Target, a bacterial polymerase beta nucleotidyltransferase domain-containing protein: MNKIIYLISTHINIFELFTEVYIFGSIVKNSEFPNDIDLLLVYEEYTKEIENEKNIIDEFLATLFKLEIDITLLSEKELMQTNFLEKISFNYQKLK

Starting binder, a 121-residue nanobody: QVQLQESGGGLVQAGGSLRLSCAASGTTISDKAPGWYRQAPGKEREFVAAITSKGYTLYADSVKGRFTISRDNAKNTVYLQMNSLKPEDTAVYYCAVEDVDTEEFDFTTYWGQGTQVTVSS

Backbone model:
Amino acid sequence: MNKIIYLISTHINIFELFTEVYIFGSIVKNSEFPNDIDLLLVYEEYTKEIENEKNIIDEFLATLFKLEIDITLLSEKELMQTNFLEKISFNYQKLK
Amino acid sequence: QVQLQESGGGLVQAGGSLRLSCAASGTTISDKAPGWYRQAPGKEREFVAAITSKGYTLYADSVKGRFTISRDNAKNTVYLQMNSLKPEDTAVYYCAVEDVDTEEFDFTTYWGQGTQVTVSS
């Protein structure tokens, strides 16, 4: 298991407000030197709390890894409607 | 050599309060995101709270509104104020900090030895 993915997984409960969490991009493809960490956070209903929690998670993980964190937020409906997972060719690891 | 020393644990009745401290030496916490974790008997260690270098706080849902994490960078210390304690909060509480070597992409977690918190009903 990639060190970054492992460390995020040991903190899985920071994502309690989100129904699904995916990591994708170069980190999943076994890049030795990732420039960033790509996350998809899925929520049921948009609230101010969702936006605030996403910003806090971004800052926490950026501090932890000293890397840029690229967070995509999608509702459950948007996840289905955009076919996002198909567009990334199912190259992801589902964390939650 | 990095060392983390927890203190402030003990026995308390349900509804009571405790304040945990974690003093760090051999590293500075001002640019890191130190946190608190806990492990109850027979369970996996779980995240409780963390505070970012900018002062943003994260909490596990089970402790939100009851626990408050804070830091004092001048003392190189992180705190956990635990209010409205419940029997299910009974665990060994650990502080931890992550350190990253950006040249090697090497991540080290430093853990304290833990402090026992026991909440009786």

The site was largely helical. Target Ile14, Ile56, Phe60 and Leu64 formed a hydrophobic surface, with Glu59 and Thr63 alongside, that met the binder's CDR loops. Binder framework residues Tyr37 and Phe47 lay against target His11, while CDR3 reached toward target Ile4, Phe33 and Phe65. Numbering is sequential along each chain and follows no antibody scheme.

All structures were predicted, and every binding outcome was computed from them rather than measured. Each variant was built on the current lead, initially the starting binder, and compared with it.

## Variant 1: Ala33

With Ala33 changed to Val, the interface was predicted to become much weaker. In CDR1, alanine had rested against target Phe60 and Thr63, whereas the valine variant could not be placed reliably on the target. The space probably suited a methyl group and was too tight for a branched side chain. Ala33 stayed.

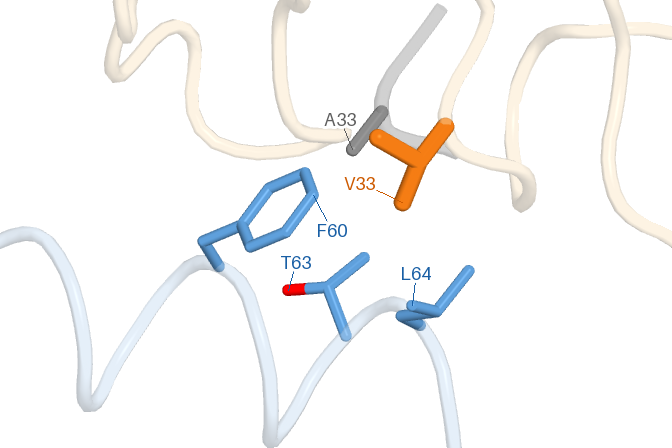
Binder Ala33 to Val beside target Phe60, Thr63 and Leu64, with the old side chain gray, the new one orange and target residues blue. In every panel, a dashed line is a polar contact in that particular model; some don't hold up in repeat predictions, and the text doesn't count them.

## Variant 2: Lys54 and Tyr56

For Lys54 to Gln with Tyr56 to Phe, the predicted binding verdict was unfavorable. Both CDR2 positions faced target Glu59. Phe56 made fuller contact with it than tyrosine had, but Gln54 only grazed it where lysine had packed. Removing a positive charge beside the glutamate may have hurt, although neither change was tested alone. Both were dropped.

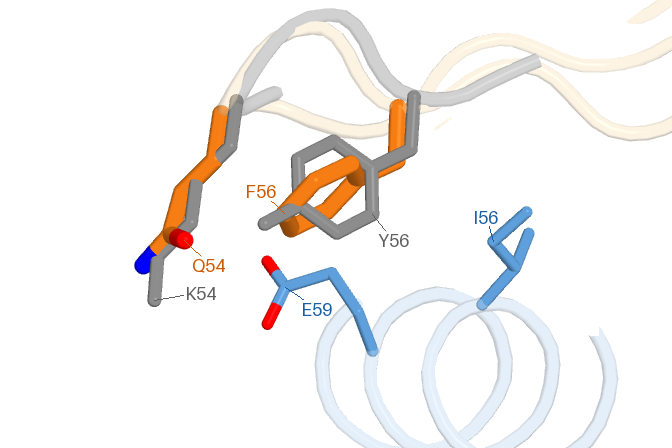
Binder Lys54 to Gln and Tyr56 to Phe, with target Ile56 and Glu59.

## Variant 3: Glu98 and Glu103

The changes were Glu98 to Gln and Glu103 to Arg, and the modelled hold on the target was tighter. The contacts of these CDR3 residues did not explain why: position 98 lay against target Leu64 before and after, and position 103 had no lasting contact in either form. A neutral amide may have been easier to bury beside leucine than a carboxylate, or the shift in overall charge may have helped. This variant became the current lead.

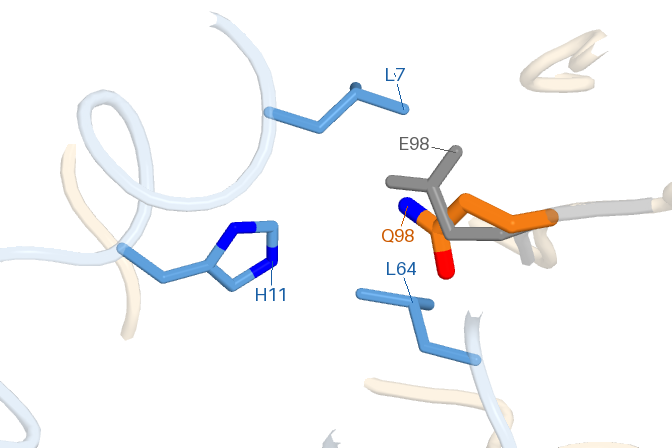
Binder Glu98 to Gln, with target Leu7, His11 and Leu64.

## Variant 4: Tyr56 and Leu58

Once the binder acquired Tyr56 to Phe and Leu58 to Asn, the complex was expected to be far less stable. Tyr56 had leaned on target Glu59, and Leu58 had nestled among target Ile14, Ile56 and Phe60. No dependable binding arrangement emerged afterward, plausibly because a polar amide was a poor substitute for leucine in that oily patch. The current lead was kept.

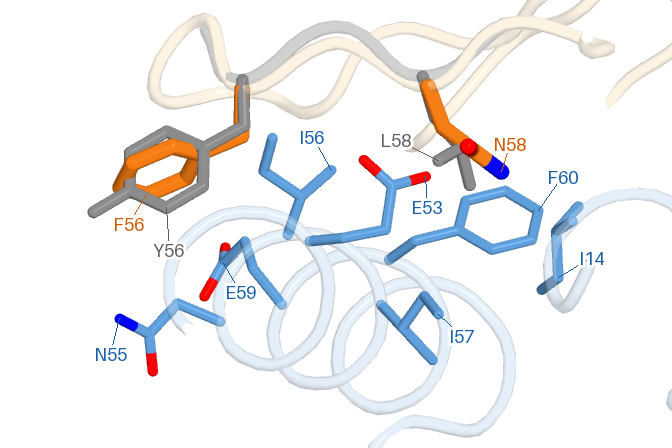
Binder Tyr56 to Phe and Leu58 to Asn, laid onto the earlier design's pose, with target Ile14, Ile56, Glu59 and Phe60.

## Variant 5: Ala33, Lys54 and Tyr56

Under Ala33 to Arg, Lys54 to Arg and Tyr56 to Trp, the predicted interface became much weaker. In the current lead, Lys54 formed a salt bridge with target Glu59, which Tyr56 also touched. With all three side chains enlarged, the binder's position was uncertain. Arginine in alanine's place against target Phe60 and Thr63 was a likely cause, given the earlier valine result. None of the changes was retained.

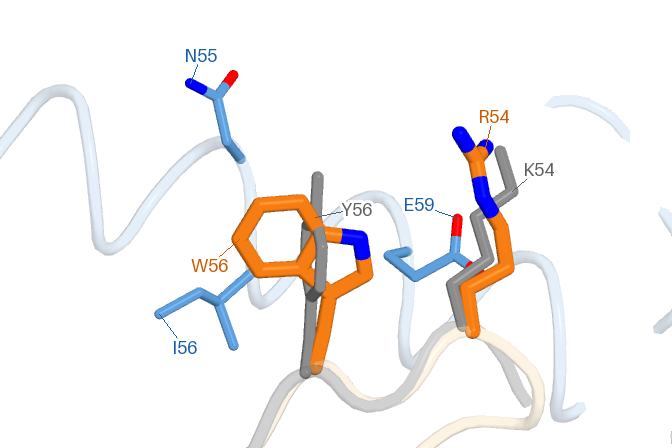
Binder Lys54 to Arg and Tyr56 to Trp, with target Asn55, Ile56 and Glu59.

## Variant 6: Ala33 and Thr52

For Ala33 to Val with Thr52 to Ala, the computed verdict was strongly unfavorable. Both original residues had touched target Phe60, with Thr52 of CDR2 also meeting target Glu59, and the variant gave no trustworthy complex. Because Val33 had already been damaging alone, this revealed little about Ala52. The pair was discarded.

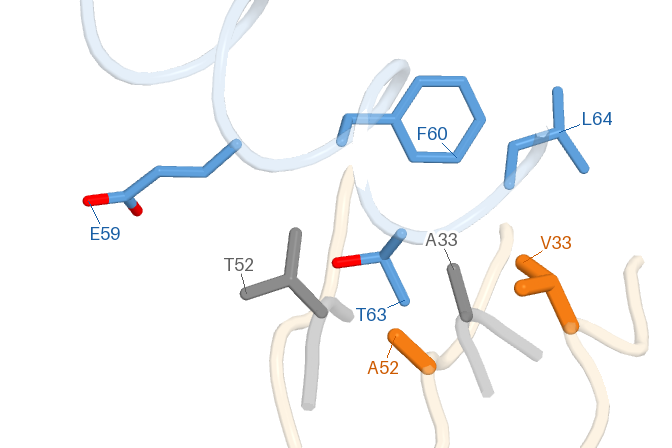
Binder Ala33 to Val and Thr52 to Ala, with target Glu59, Phe60, Thr63 and Leu64.

## Variant 7: Thr52, Val100 and Asp106

Thr52 to Leu, Val100 to Lys and Asp106 to Glu made the predicted hold much looser. Thr52 had sat against target Glu59 and Phe60, Val100 had met target Lys66, and Asp106 had only brushed target Lys3. The new contacts could not be established. Leucine may have crowded the helix, or Lys100 may have repelled target Lys66. The current lead stood.

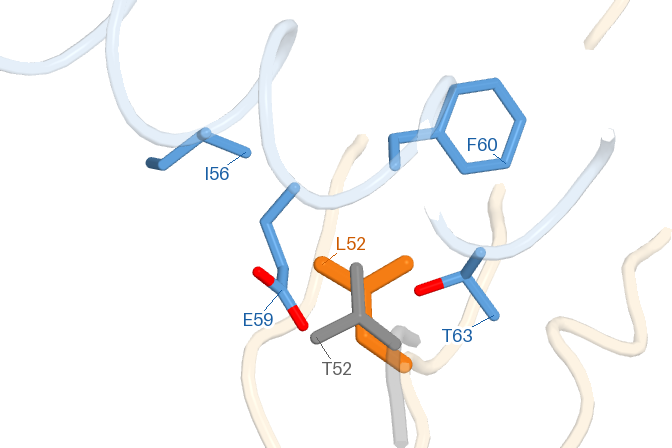
Binder Thr52 to Leu, with target Ile56, Glu59, Phe60 and Thr63.

## Variant 8: Ala33 and Gln98

With Ala33 to Ser and Gln98 to Gly, the complex was predicted to be far less stable. No convincing bound position remained. Serine brought a hydroxyl to where alanine had met target Phe60, while glycine removed the side chain resting on target Leu64 and may have loosened CDR3. Either could have been responsible, and neither was kept.

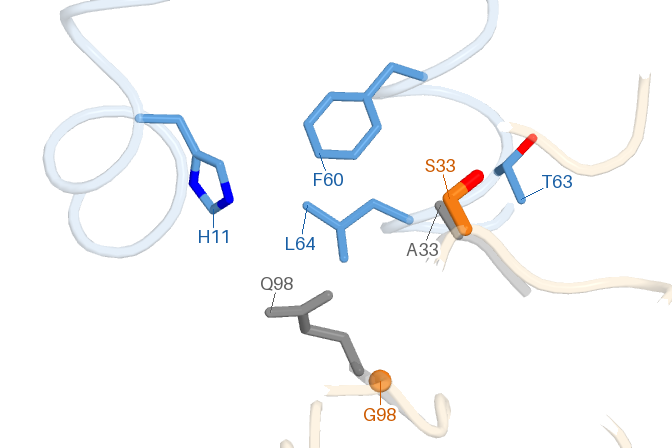
Binder Ala33 to Ser and Gln98 to Gly, with target His11, Phe60, Thr63 and Leu64.

## Variant 9: Thr52 and Phe107

Under Thr52 to Asn and Phe107 to Tyr, the modelled interface became much weaker. Phe107 in CDR3 had packed against target Lys3, Ile4 and Phe65, with a backbone hydrogen bond to that lysine, and Thr52 had touched target Phe60. The variant had no well-defined placement. Both changes added polarity beside hydrophobic surface, which may have been costly to bury. Both were set aside.

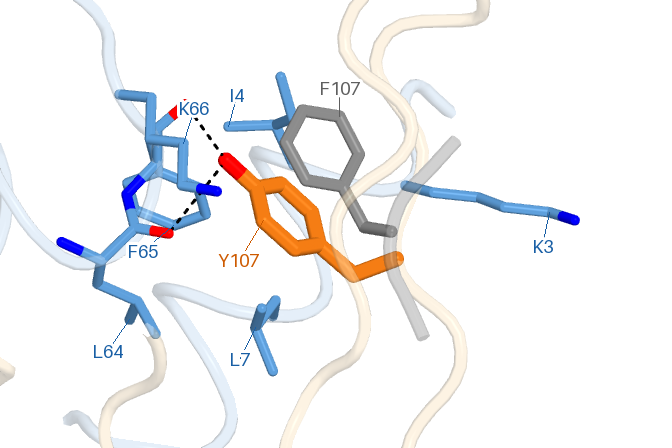
Binder Phe107 to Tyr, with target Lys3, Ile4, Leu7 and Phe65.

## Variant 10: Asp31 and Val100

For Asp31 to Glu with Val100 to Phe, the predicted binding verdict was neutral. Position 31 in CDR1 lost its backbone hydrogen bond to target Lys66 and made only glancing contacts. Position 100 shifted from target Lys66 onto target Ile4 and Phe65. Meanwhile, binder Phe107 lost contact with that isoleucine, and binder Asp106 settled against target Lys3. Gains and losses appeared to cancel, and the current lead was unchanged.

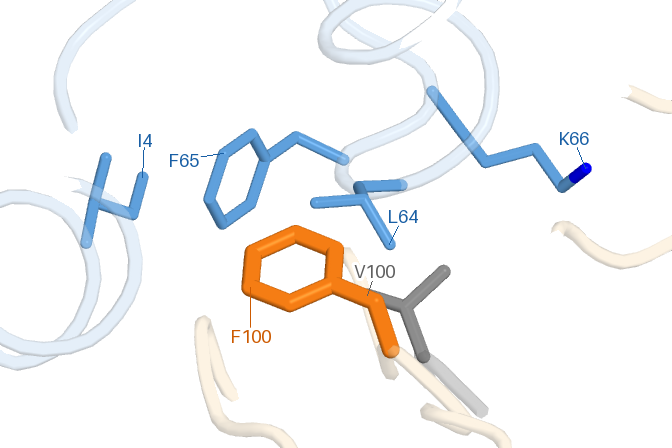
Binder Val100 to Phe, with target Ile4, Leu64, Phe65 and Lys66.

## Variant 11: Ser53, Tyr56 and Leu58

The changes were Ser53 to His, Tyr56 to Asn and Leu58 to Glu, and the computed hold was far looser. Ser53 had only skimmed the target and Tyr56 had met target Glu59, but Leu58 had occupied the hydrophobic patch. The variant could not be positioned with any certainty. A charge in that patch was a plausible cause, echoing the Asn58 variant, though neither isolated the position. Nothing was carried forward.

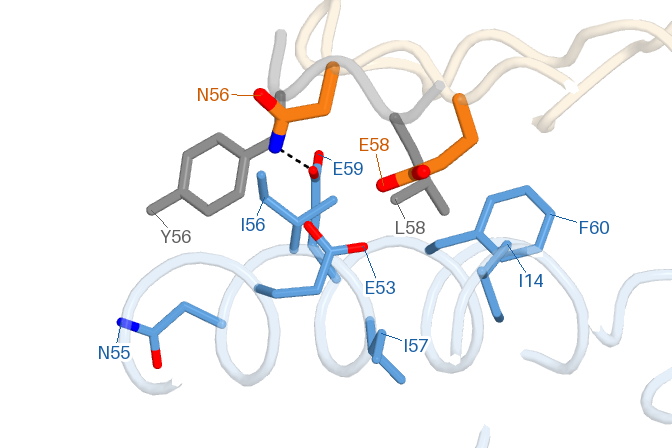
Binder Tyr56 to Asn and Leu58 to Glu, with target Ile14, Ile56, Glu59 and Phe60.

## Variant 12: Tyr56, Leu58 and Thr102

Once the binder acquired Tyr56 to Arg, Leu58 to Ile and Thr102 to Val, the complex was expected to be more stable. Arg56 formed a salt bridge with target Glu59 and reached target Ile56. Ile58 kept leucine's hydrophobic partners and added target Ile57, while Val102, like threonine before it, touched the target only lightly.

Neighbors adjusted too. Binder Thr52 gained a hydrogen bond to target Glu59 and contact with target Thr63, binder Lys54 lost its salt bridge, and binder Val100 moved from target Lys66 to Phe65. Fuller hydrophobic packing may have helped, but no single change could be credited. All three entered the current lead.

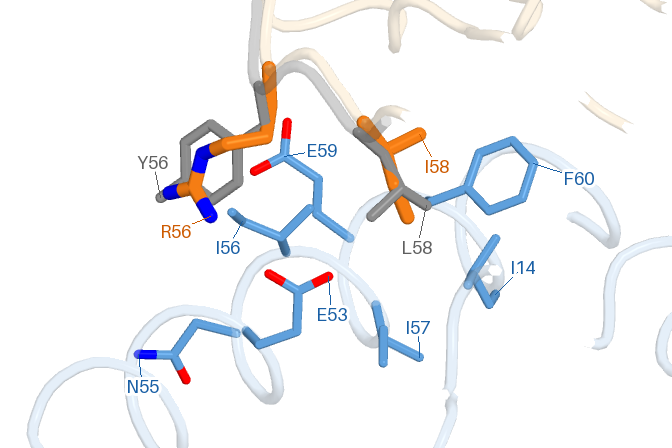
Binder Tyr56 to Arg and Leu58 to Ile, with target Ile14, Ile56, Ile57, Glu59 and Phe60.

## Variant 13: Thr52 and Ser53

Under Thr52 to Ile and Ser53 to Asp, the predicted interface became neither stronger nor weaker. Ile52 still lay against target Glu59 and Phe60, without threonine's hydrogen bond or its contact with target Thr63, and position 53 remained peripheral. Binder Ala33 and Lys54 lost their packing, and binder Asp61 came near the like-charged target Glu53. A new backbone hydrogen bond between binder Val100 and target Lys66 may have partly compensated. The changes were not adopted.

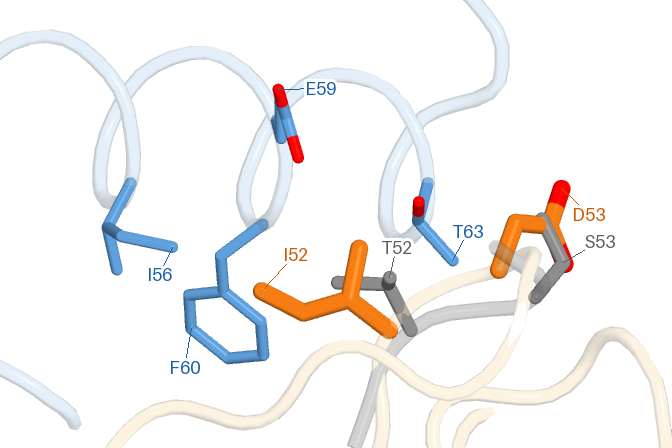
Binder Thr52 to Ile and Ser53 to Asp, with target Ile56, Glu59, Phe60 and Thr63.

## Variant 14: Arg56

For Arg56 to Gly alone, the computed binding verdict was favorable. Arginine's packing and its salt bridge with target Glu59 gave way to a backbone hydrogen bond with the same glutamate. An exposed salt bridge often yields little once its partners shed water and lose mobility, and glycine may have let the CDR2 backbone turn more comfortably toward the helix. This variant became the current lead.

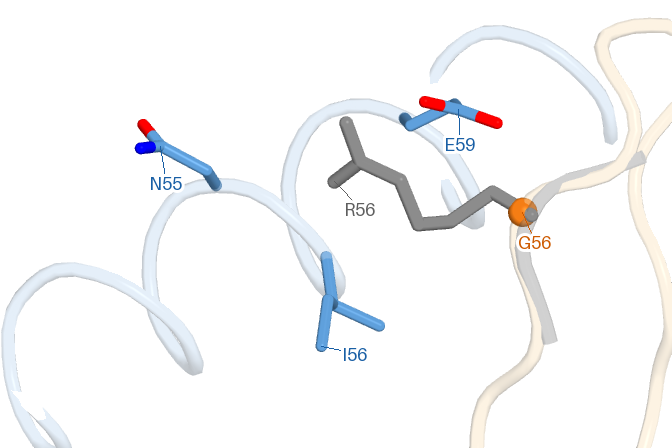
Binder Arg56 to Gly, with target Asn55, Ile56 and Glu59.

## Variant 15: Ala33 and Gly56

Ala33 to Thr and Gly56 to Tyr made the modelled hold much looser. Thr33 kept contact with target Phe60 but not Thr63. Tyr56 leaned on target Glu59, which lost its hydrogen bonds to both binder positions 52 and 56, and binder Gln98 lost contact with target Leu7. Branching at position 33 and the loss of glycine could both have contributed. The current lead was retained.

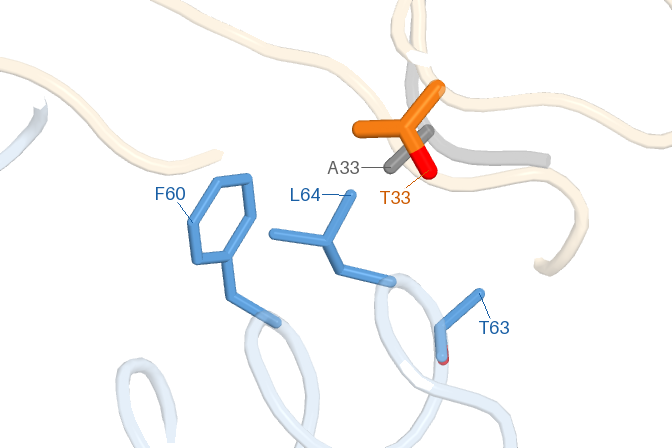
Binder Ala33 to Thr, with target Phe60, Thr63 and Leu64.

## Variant 16: Thr52

With Thr52 changed to Ser, the complex was predicted to be far less stable. Serine preserved the hydrogen bond to target Glu59 but no longer packed against target Phe60 or Thr63. Although binder Ser53 gained a hydrogen bond to target Thr63, binder Phe47 lost its backbone bond to target Asn13, and binder Ile58 parted from target Ile57. Since the Ile52 variant had been tolerated, threonine's branched shape appeared to matter more than its hydroxyl. Thr52 stayed.

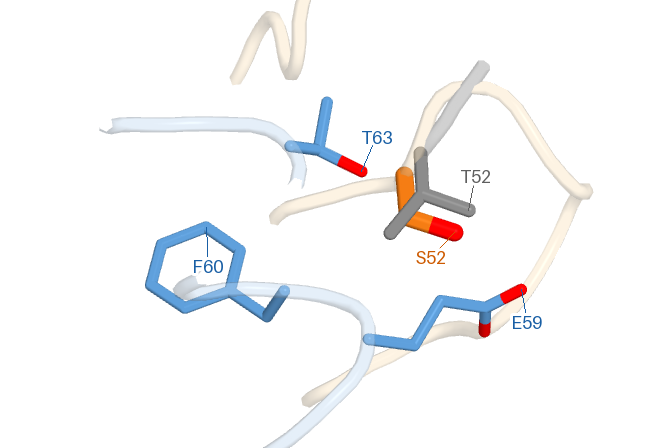
Binder Thr52 to Ser, with target Glu59, Phe60 and Thr63.

## The resulting design

The best design was variant 14, predicted to bind far better than the start. Relative to that sequence, it carried Tyr56 to Gly, Leu58 to Ile, Glu98 to Gln, Thr102 to Val and Glu103 to Arg.

Final sequence: QVQLQESGGGLVQAGGSLRLSCAASGTTISDKAPGWYRQAPGKEREFVAAITSKGGTIYADSVKGRFTISRDNAKNTVYLQMNSLKPEDTAVYYCAVQDVDVREFDFTTYWGQGTQVTVSS

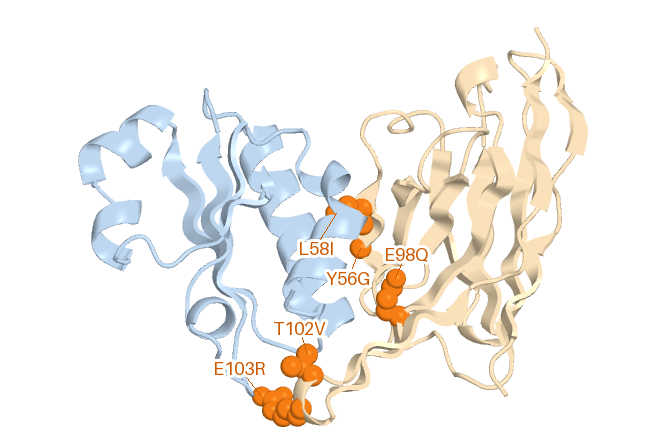
The whole final complex, with the target pale blue, the binder pale orange and side chains that differ from the start as orange spheres.

## What this target wants from a binder

The predictions favored a close, mostly nonpolar fit around target Phe60: a tiny alanine at binder position 33, a beta-branched residue such as threonine at 52, and an aliphatic one such as isoleucine at 58. At binder position 56, glycine with a backbone hydrogen bond to target Glu59 was preferred to arginine with a salt bridge.

In CDR3, the favored design placed neutral Gln98 against target Leu7 and Leu64, and spread hydrophobic Val100, Val102, Phe105 and Phe107 over the region around target Ile4, Phe33 and Phe65. The binder's aromatic Tyr37 and Phe47 covered target His11, though no alternatives were tried there.

The predictions argued most directly against enlarging binder Ala33 or removing the methyl group of Thr52. Less certainly, because other changes came with them, they also disfavored polar or charged residues at binder position 58, glycine at 98, lysine at 100 and tyrosine at 107.